Student: The target is an SRPBCC family protein from Chloroflexota: MGKLIHNTASCSVFTYALDVPVLRPLVLSFLTDISRMPEWASNIAKCTQISDGKLEEGSCFEVISSVMGKTLTHEVIIISLNPGFKYTVQSYSGPLPFRIEYNLQDSKKGTFISSKSEIDFSGLGPFISKIVEGFAKNQFEKDHQRLKELLESGI

The starting nanobody, numbered sequentially, is: QVQLQESGGGLVQAGGSLRLSCAGSGRGSQVNLMAWFRQAPGKEREFVSSINKEYAFPVYRDSVKGRFTIARDNAANAVYLQMNSLKPEDTAVYYCAAFPRGPTPRYWGQGTQVTVSS

In silico complex, binder last:
């Protein structure tokens, strides 16, 4: 077992898929507009780019979020930004390490989006981590329903 | 404010190993994240690995995970990349980068060539 964030040992994994009537480059543009993430990811209060320049692989940003009333701060790096097809980010500081991957494919309707989130709740202890995982699953589903609504409304 | 110099590149056969080093000079006390990037001819520069000041979260590109190991020495203001099981697709110029906290530019080294022959 490794000590780092990965999907084999201690991480909770959340997946979602949605098909939206929006062209793939526009979906990617929306997902990478990090300042708008709070519009659909309800636990996130603010995302701010802290590296200079345009958003690219290696760009860093700060995420301020709330979990069960507690404010958390993460620093996050883009580890993959395959033009139009993939967007992967991973936290490199803060509690509850996480990794999020979006894969985009063209579909008849517009774009098929697969998302995968890996979050390590083990720092909360075995009882609290299980409770928070259950709430996180429900919140993950609600957030993706909100994302679908924003994309369908013409962002 | 920070100058970075890479070393340790070279020619190696597939399956071999190289160790890259990056030495920082200047006032590096505010450097939060140090990273390795690479760029092959005709391709975009891509992220390889990073390590923060607290060593808590080494981060790797998926294609190098398990083969490459990043290490950092804050006292020496240095970062290292141990590259094992090298493949021809790892051929690139490897760049060291340092990321201060706040709205300051990233600092880049000059690069070191890594060539993996098949």
């Amino acid at each position: 077992m490794g000590k780092l964030i990965h999907n084999t040992a201690s991480c909770s994994v959340f997946t979602y898929a949605l098909d939206v009537p929006v062209l793939r480059p526009l979906v990617l543009s929306f997902l990478t507009d990090i300042s708008r993430m709070p519009e659909w990811a309800s636990n996130i209060a603010k995302c701010t780019q802290i590296s200079d320049g345009k958003l690219e692989e290696g760009s860093c940003f700060e995420v301020i979020s709330s979990v069960m009333g507690k404010t958390l701060t993460h620093e996050v790096i883009i580890i993959s930004l395959n033009p139009g097809f993939k967007y992967t980010v991973q936290s490199y500081s803060g509690p509850l390490p996480f990794r999020i991957e979006y894969n985009l494919q063209d579909s008849k309707k517009g774009t098929f989006i697969s998302s995968k989130s890996e979050i390590d709740f083990s720092g909360l202890g075995p009882f609290i981590s299980k409770i928070v995982e259950g709430f996180a699953k429900n919140q993950f589903e609600k957030d993706h329903q909100r994302l679908k609504e924003l994309l369908e409304s013409g962002i | 404010q920070v100058q970075l110099q890479e070393s340790g590149g070279g020619l190696v056969q597939a399956g071999g190993s190289l160790r890259l080093s990056c030495a920082g000079s200047g006032r590096g006390s505010q450097v939060n994240l140090m990273a390795w990037f690479r760029q092959a001819p005709g391709k975009e520069r891509e992220f390889v690995s990073s390590i923060n000041k607290e060593y808590a979260f080494p981060v790797y590109r998926d294609s190098v995970k398990g083969r490459f190991t990043i290490a950092r020495d804050n006292a020496a203001n240095a970062v290292y990349l141990q590259m094992n099981s090298l493949k021809p697709e790892d051929t690139a110029v490897y760049y060291c980068a340092a990321f201060p906290r706040g709205p300051t530019p990233r600092y880049w080294g000059q690069g070191t060539q890594v060539t993996v022959s098949s």

Tutor: All structures and effects on binding here are a prediction model's best guesses, not measurements.

Student: What happens with L to M at position 33, F to Y at 99 and R to E at 106?

Tutor: Predicted affinity falls sharply, and the variant has no reliable placement. In the parent sequence, L33 in CDR1 rests on the target's Y92, while in CDR3, F99 meets its C60 and R106 pairs with its E56. Glutamate could repel E56, but the changes' effects can't be separated.

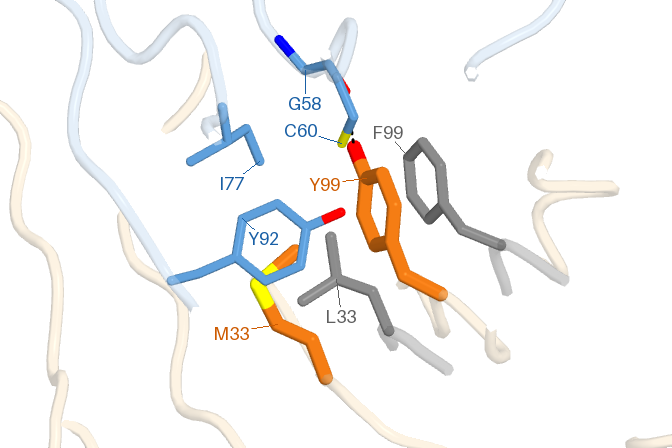
F to Y at 99 and L to M at 33, with old side chains gray, new ones orange, and target G58, C60, I77 and Y92 blue. Throughout, dashed lines are the polar contacts of just the one model drawn; the text counts only contacts that most of the models share.

Student: And N to L at position 52, in CDR2?

Tutor: It is a poorer predicted binder. Asparagine hydrogen-bonds to the backbone of the target's Y92. Leucine lies against Y92 and S93, but its side chain cannot make that bond, which may explain the drop.

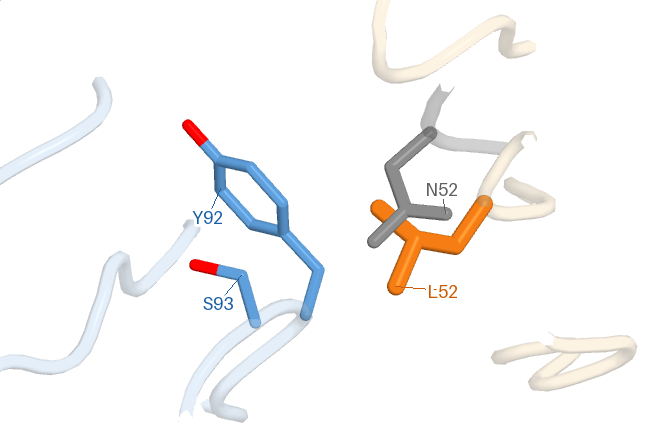
N to L at 52, beside target Y92 and S93.

Student: How about S to T at position 50, F to V at 99 and G to E at 102?

Tutor: This variant underperforms in silico. T50 gains contact with the target's I77, and E102, like glycine, only grazes its I50. Valine loses phenylalanine's contact with target C60, perhaps because it is too short.

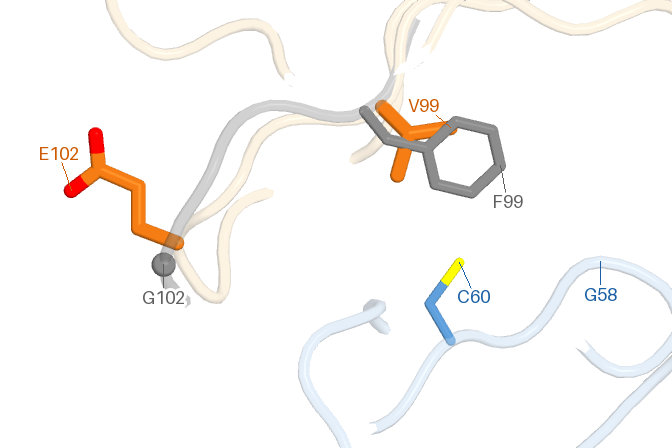
F to V at 99 and G to E at 102, with target G58 and C60.

Student: What about F to V at position 57, in CDR2?

Tutor: That is predicted to impair binding severely. The ring lies against the target's P97, whereas valine just brushes its L4, and the binder shifts. Aromatic rings stack well on proline, so this contact may be an anchor.

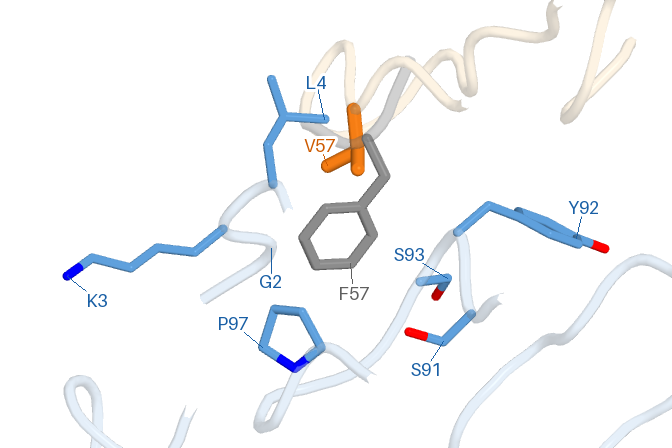
F to V at 57, with target residues including L4, Y92 and P97.

Student: And Y to N at position 55, also in CDR2?

Tutor: Predicted affinity rises, so N55 joins the parent sequence. Tyrosine has no lasting target contact, and asparagine only skims the target's Y92, so the contacts don't explain the gain.

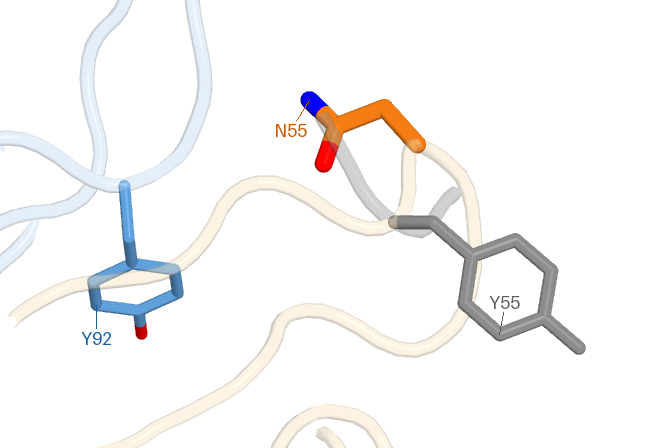
Y to N at 55, near target Y92.

Student: What does T to L at position 104 do?

Tutor: Predicted binding is essentially unchanged, and the parent sequence keeps threonine. That CDR3 residue grazes the target's D52, while leucine finds no regular partner. The binder's R101 loses its salt bridge to target E75, apparently at little cost.

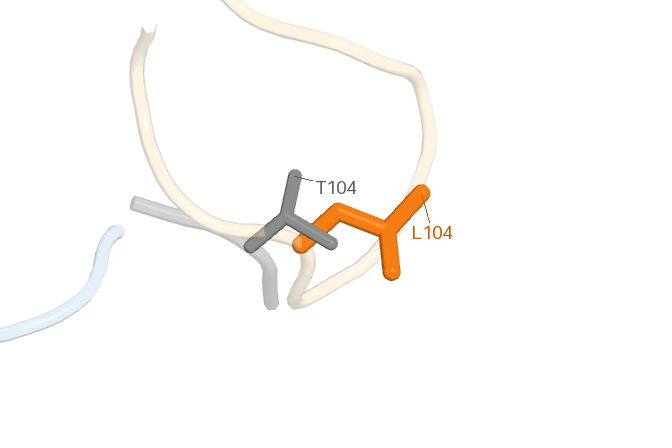
T to L at 104, with no target residue near enough to draw.

Student: Suppose we take L to D at position 33, F to N at 99 and P to R at 103?

Tutor: The variant is a far poorer predicted binder, with no trustworthy pose. P103 hardly reaches the target's I50, but L33 covers its Y92, and F99 its G58 and C60. Polar replacements probably suit those nonpolar contacts badly, though neither is tested alone.

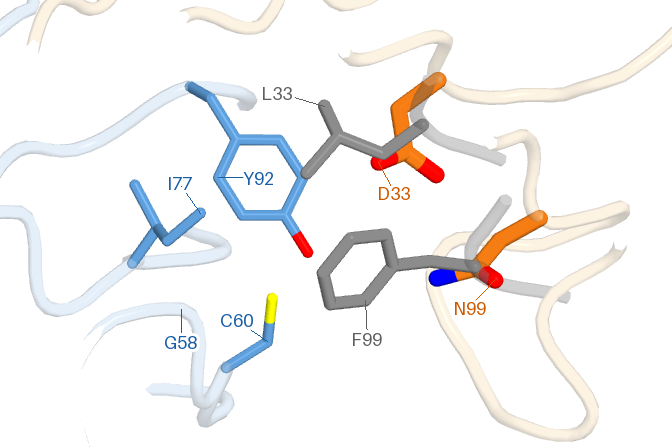
L to D at 33 and F to N at 99, with target G58, C60, I77 and Y92.

Student: What about N to Y at position 52 with V to L at 59?

Tutor: It underperforms badly in silico. Tyrosine still meets the target's Y92, but without the backbone hydrogen bond. Valine's contact with target Q90 gives way to leucine grazing R99. The binder moves, losing salt bridges to target E75 and E56, so the extra bulk may not fit.

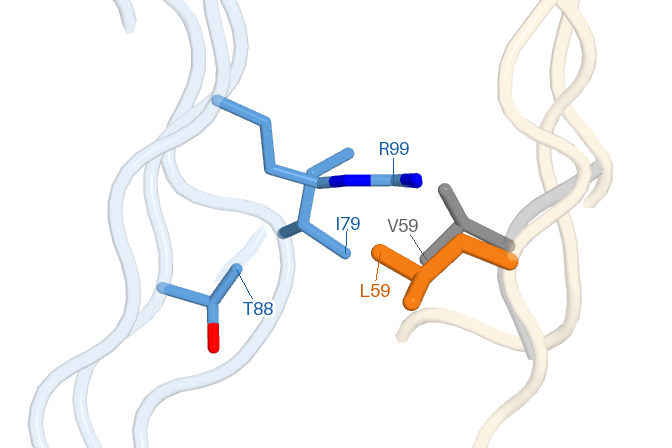
V to L at 59, with the old binder overlaid on the new pose, near target I79, T88 and R99.

Student: And N to Q at position 55?

Tutor: Predicted affinity drops steeply. Glutamine loses the faint contact with target Y92, and as the binder shifts, its F47, N52 and F57 let go of target I77, Y92 and P97. Since asparagine beats both tyrosine and glutamine, it may help shape the loop.

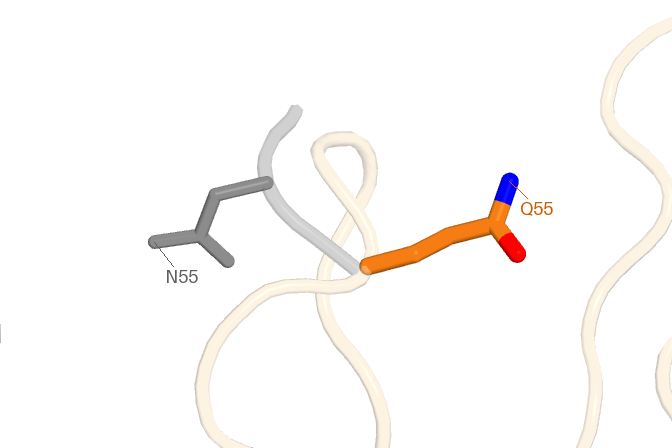
N to Q at 55, with the old binder overlaid on the new pose and no target residue within drawing range.

Student: How do L to I at position 33 and T to G at 104 fare?

Tutor: They are predicted to improve binding, and both enter the parent sequence. Isoleucine keeps contact with target Y92. Where threonine grazed target D52, glycine bonds to it through its own backbone, perhaps helped by flexibility. R106 also settles against target G58, although the hydrogen bonds from N32 and N52 disappear, as does F99's contact with target C60. Neither change can take sole credit.

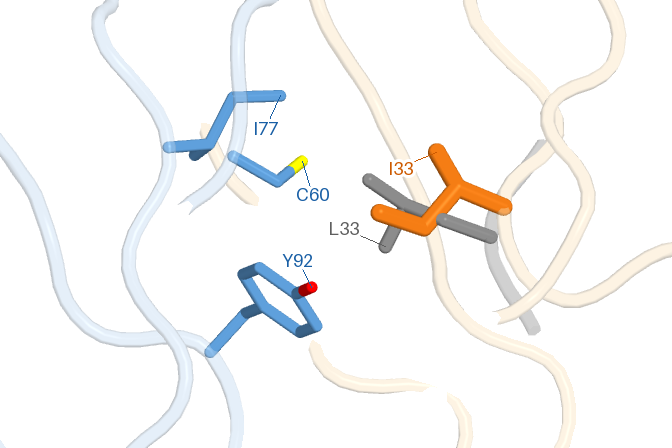
L to I at 33, with target C60, I77 and Y92.

Student: What about F to T at position 57?

Tutor: Predicted binding becomes much weaker. Phenylalanine spans the target's Y92 and P97, while threonine merely brushes its E56. The binder shifts, and framework residues F37, F47 and R61 lose contacts. As with valine, a small side chain seems unable to replace the ring.

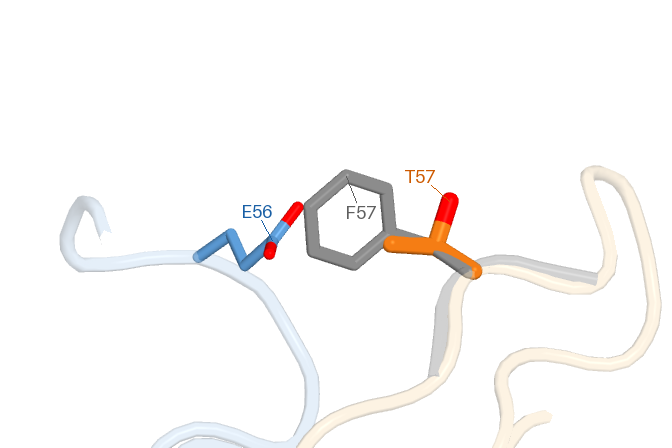
F to T at 57, with the old binder overlaid on the new pose, near target E56.

Student: And N to D at position 52 with F to W at 57?

Tutor: This is a much poorer predicted binder. Tryptophan keeps target P97 but trades Y92 for S91, and aspartate scarcely reaches Y92, which asparagine lay against. G104 also loses its bond to target D52. The new charge, the larger ring or both could be responsible.

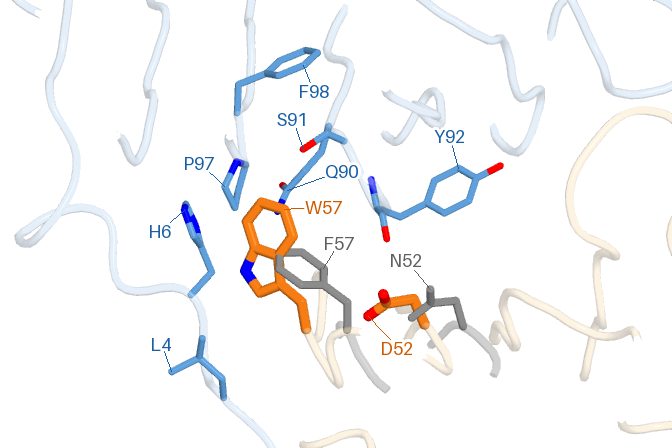
F to W at 57 and N to D at 52, with target residues including S91, Y92 and P97.

Student: What if F to T at position 57 comes with R to W at 106?

Tutor: The pair underperforms in silico. Threonine again gives up target Y92 and P97. The binder sits differently, with W106 on target Q90 and Y92, whereas arginine engaged E56 and G58. The drop is smaller than with threonine alone, so tryptophan may partly compensate.

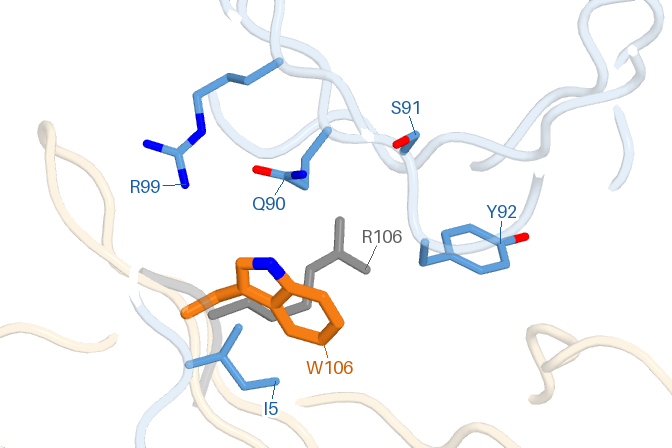
R to W at 106, with the old binder overlaid on the new pose, near target residues including Q90 and Y92.

Student: How about N to R at position 32, I to L at 33 and P to R at 105?

Tutor: Binding is predicted to suffer greatly. R32 turns light contacts into a salt bridge with target E75 and packing against Y92. L33 stays on Y92, and R105 grazes target D52, where proline had no stable contact. But the binder shifts and F57 leaves target Y92 and P97, which may outweigh the new bridge.

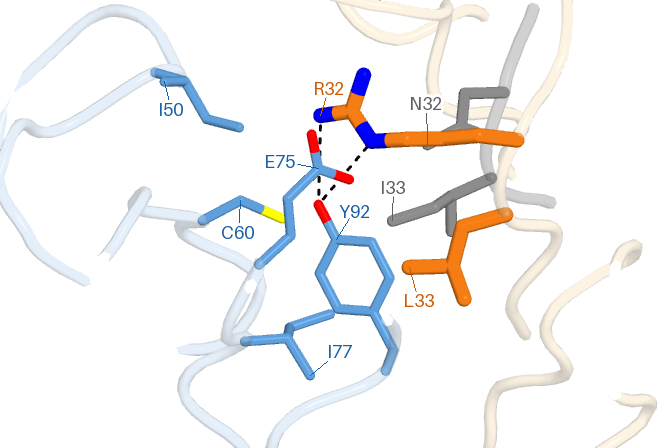
N to R at 32 and I to L at 33, with target residues including E75 and Y92.

Student: And I to L at position 33, F to L at 99 and R to W at 106?

Tutor: This variant outperforms the parent sequence in silico, and all three changes stay. L33 holds target Y92, and L99 meets target S51 and C60 instead of G58. W106 gives up the salt bridge to target E56 but keeps both the packing and the backbone hydrogen bond at G58, whose lack of a side chain may accommodate a flat ring. N32 and N52 regain their hydrogen bonds. The individual contributions remain unresolved.

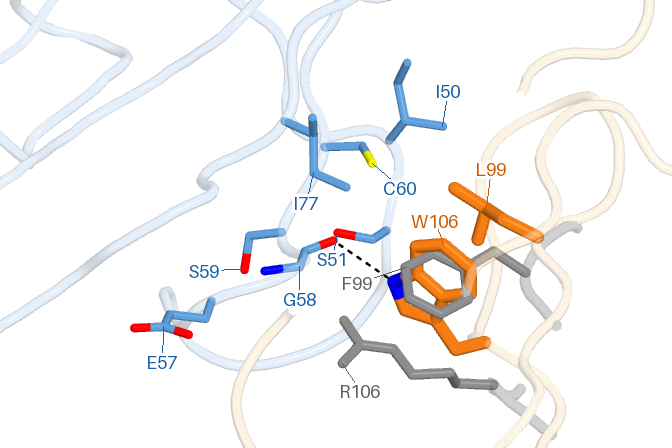
R to W at 106 and F to L at 99, with target residues including S51, G58 and C60.

Student: Which design comes out best overall?

Tutor: That one, a far better predicted binder than the start, with a confidently modelled interface. It carries N55, L99, G104 and W106: QVQLQESGGGLVQAGGSLRLSCAGSGRGSQVNLMAWFRQAPGKEREFVSSINKENAFPVYRDSVKGRFTIARDNAANAVYLQMNSLKPEDTAVYYCAALPRGPGPWYWGQGTQVTVSS

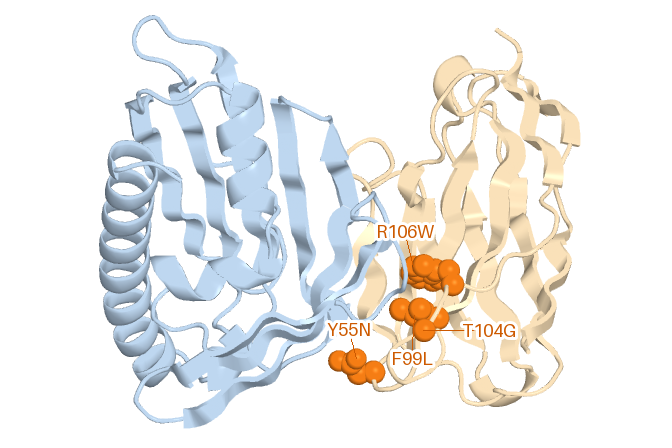
The final complex, with the target pale blue, the binder pale orange and side chains differing from the start as orange spheres.

Student: So what does this target want?

Tutor: The predictions favor nonpolar cover around the target's Y92 and P97: phenylalanine at binder position 57, leucine or isoleucine at 33, and valine at 59. They favor asparagine at 52 and 55, with N32 bonding to target E75. In CDR3, they favor leucine at 99 against target C60, glycine at 104 for backbone bonds to target I50 and D52, and tryptophan at 106 over target G58, though each arrives with other changes.

The framework contributes too, untested by any change: F37 meets target G58, F47 covers I77 and I79, and R61 and D62 pair with E57 and R99.

The predictions argue against shrinking 57, lengthening 55 or putting leucine at 52. More tentatively, they disfavor polar residues at 33 and 99, acid at 52 or 106, and added bulk or charge that displaces the binder.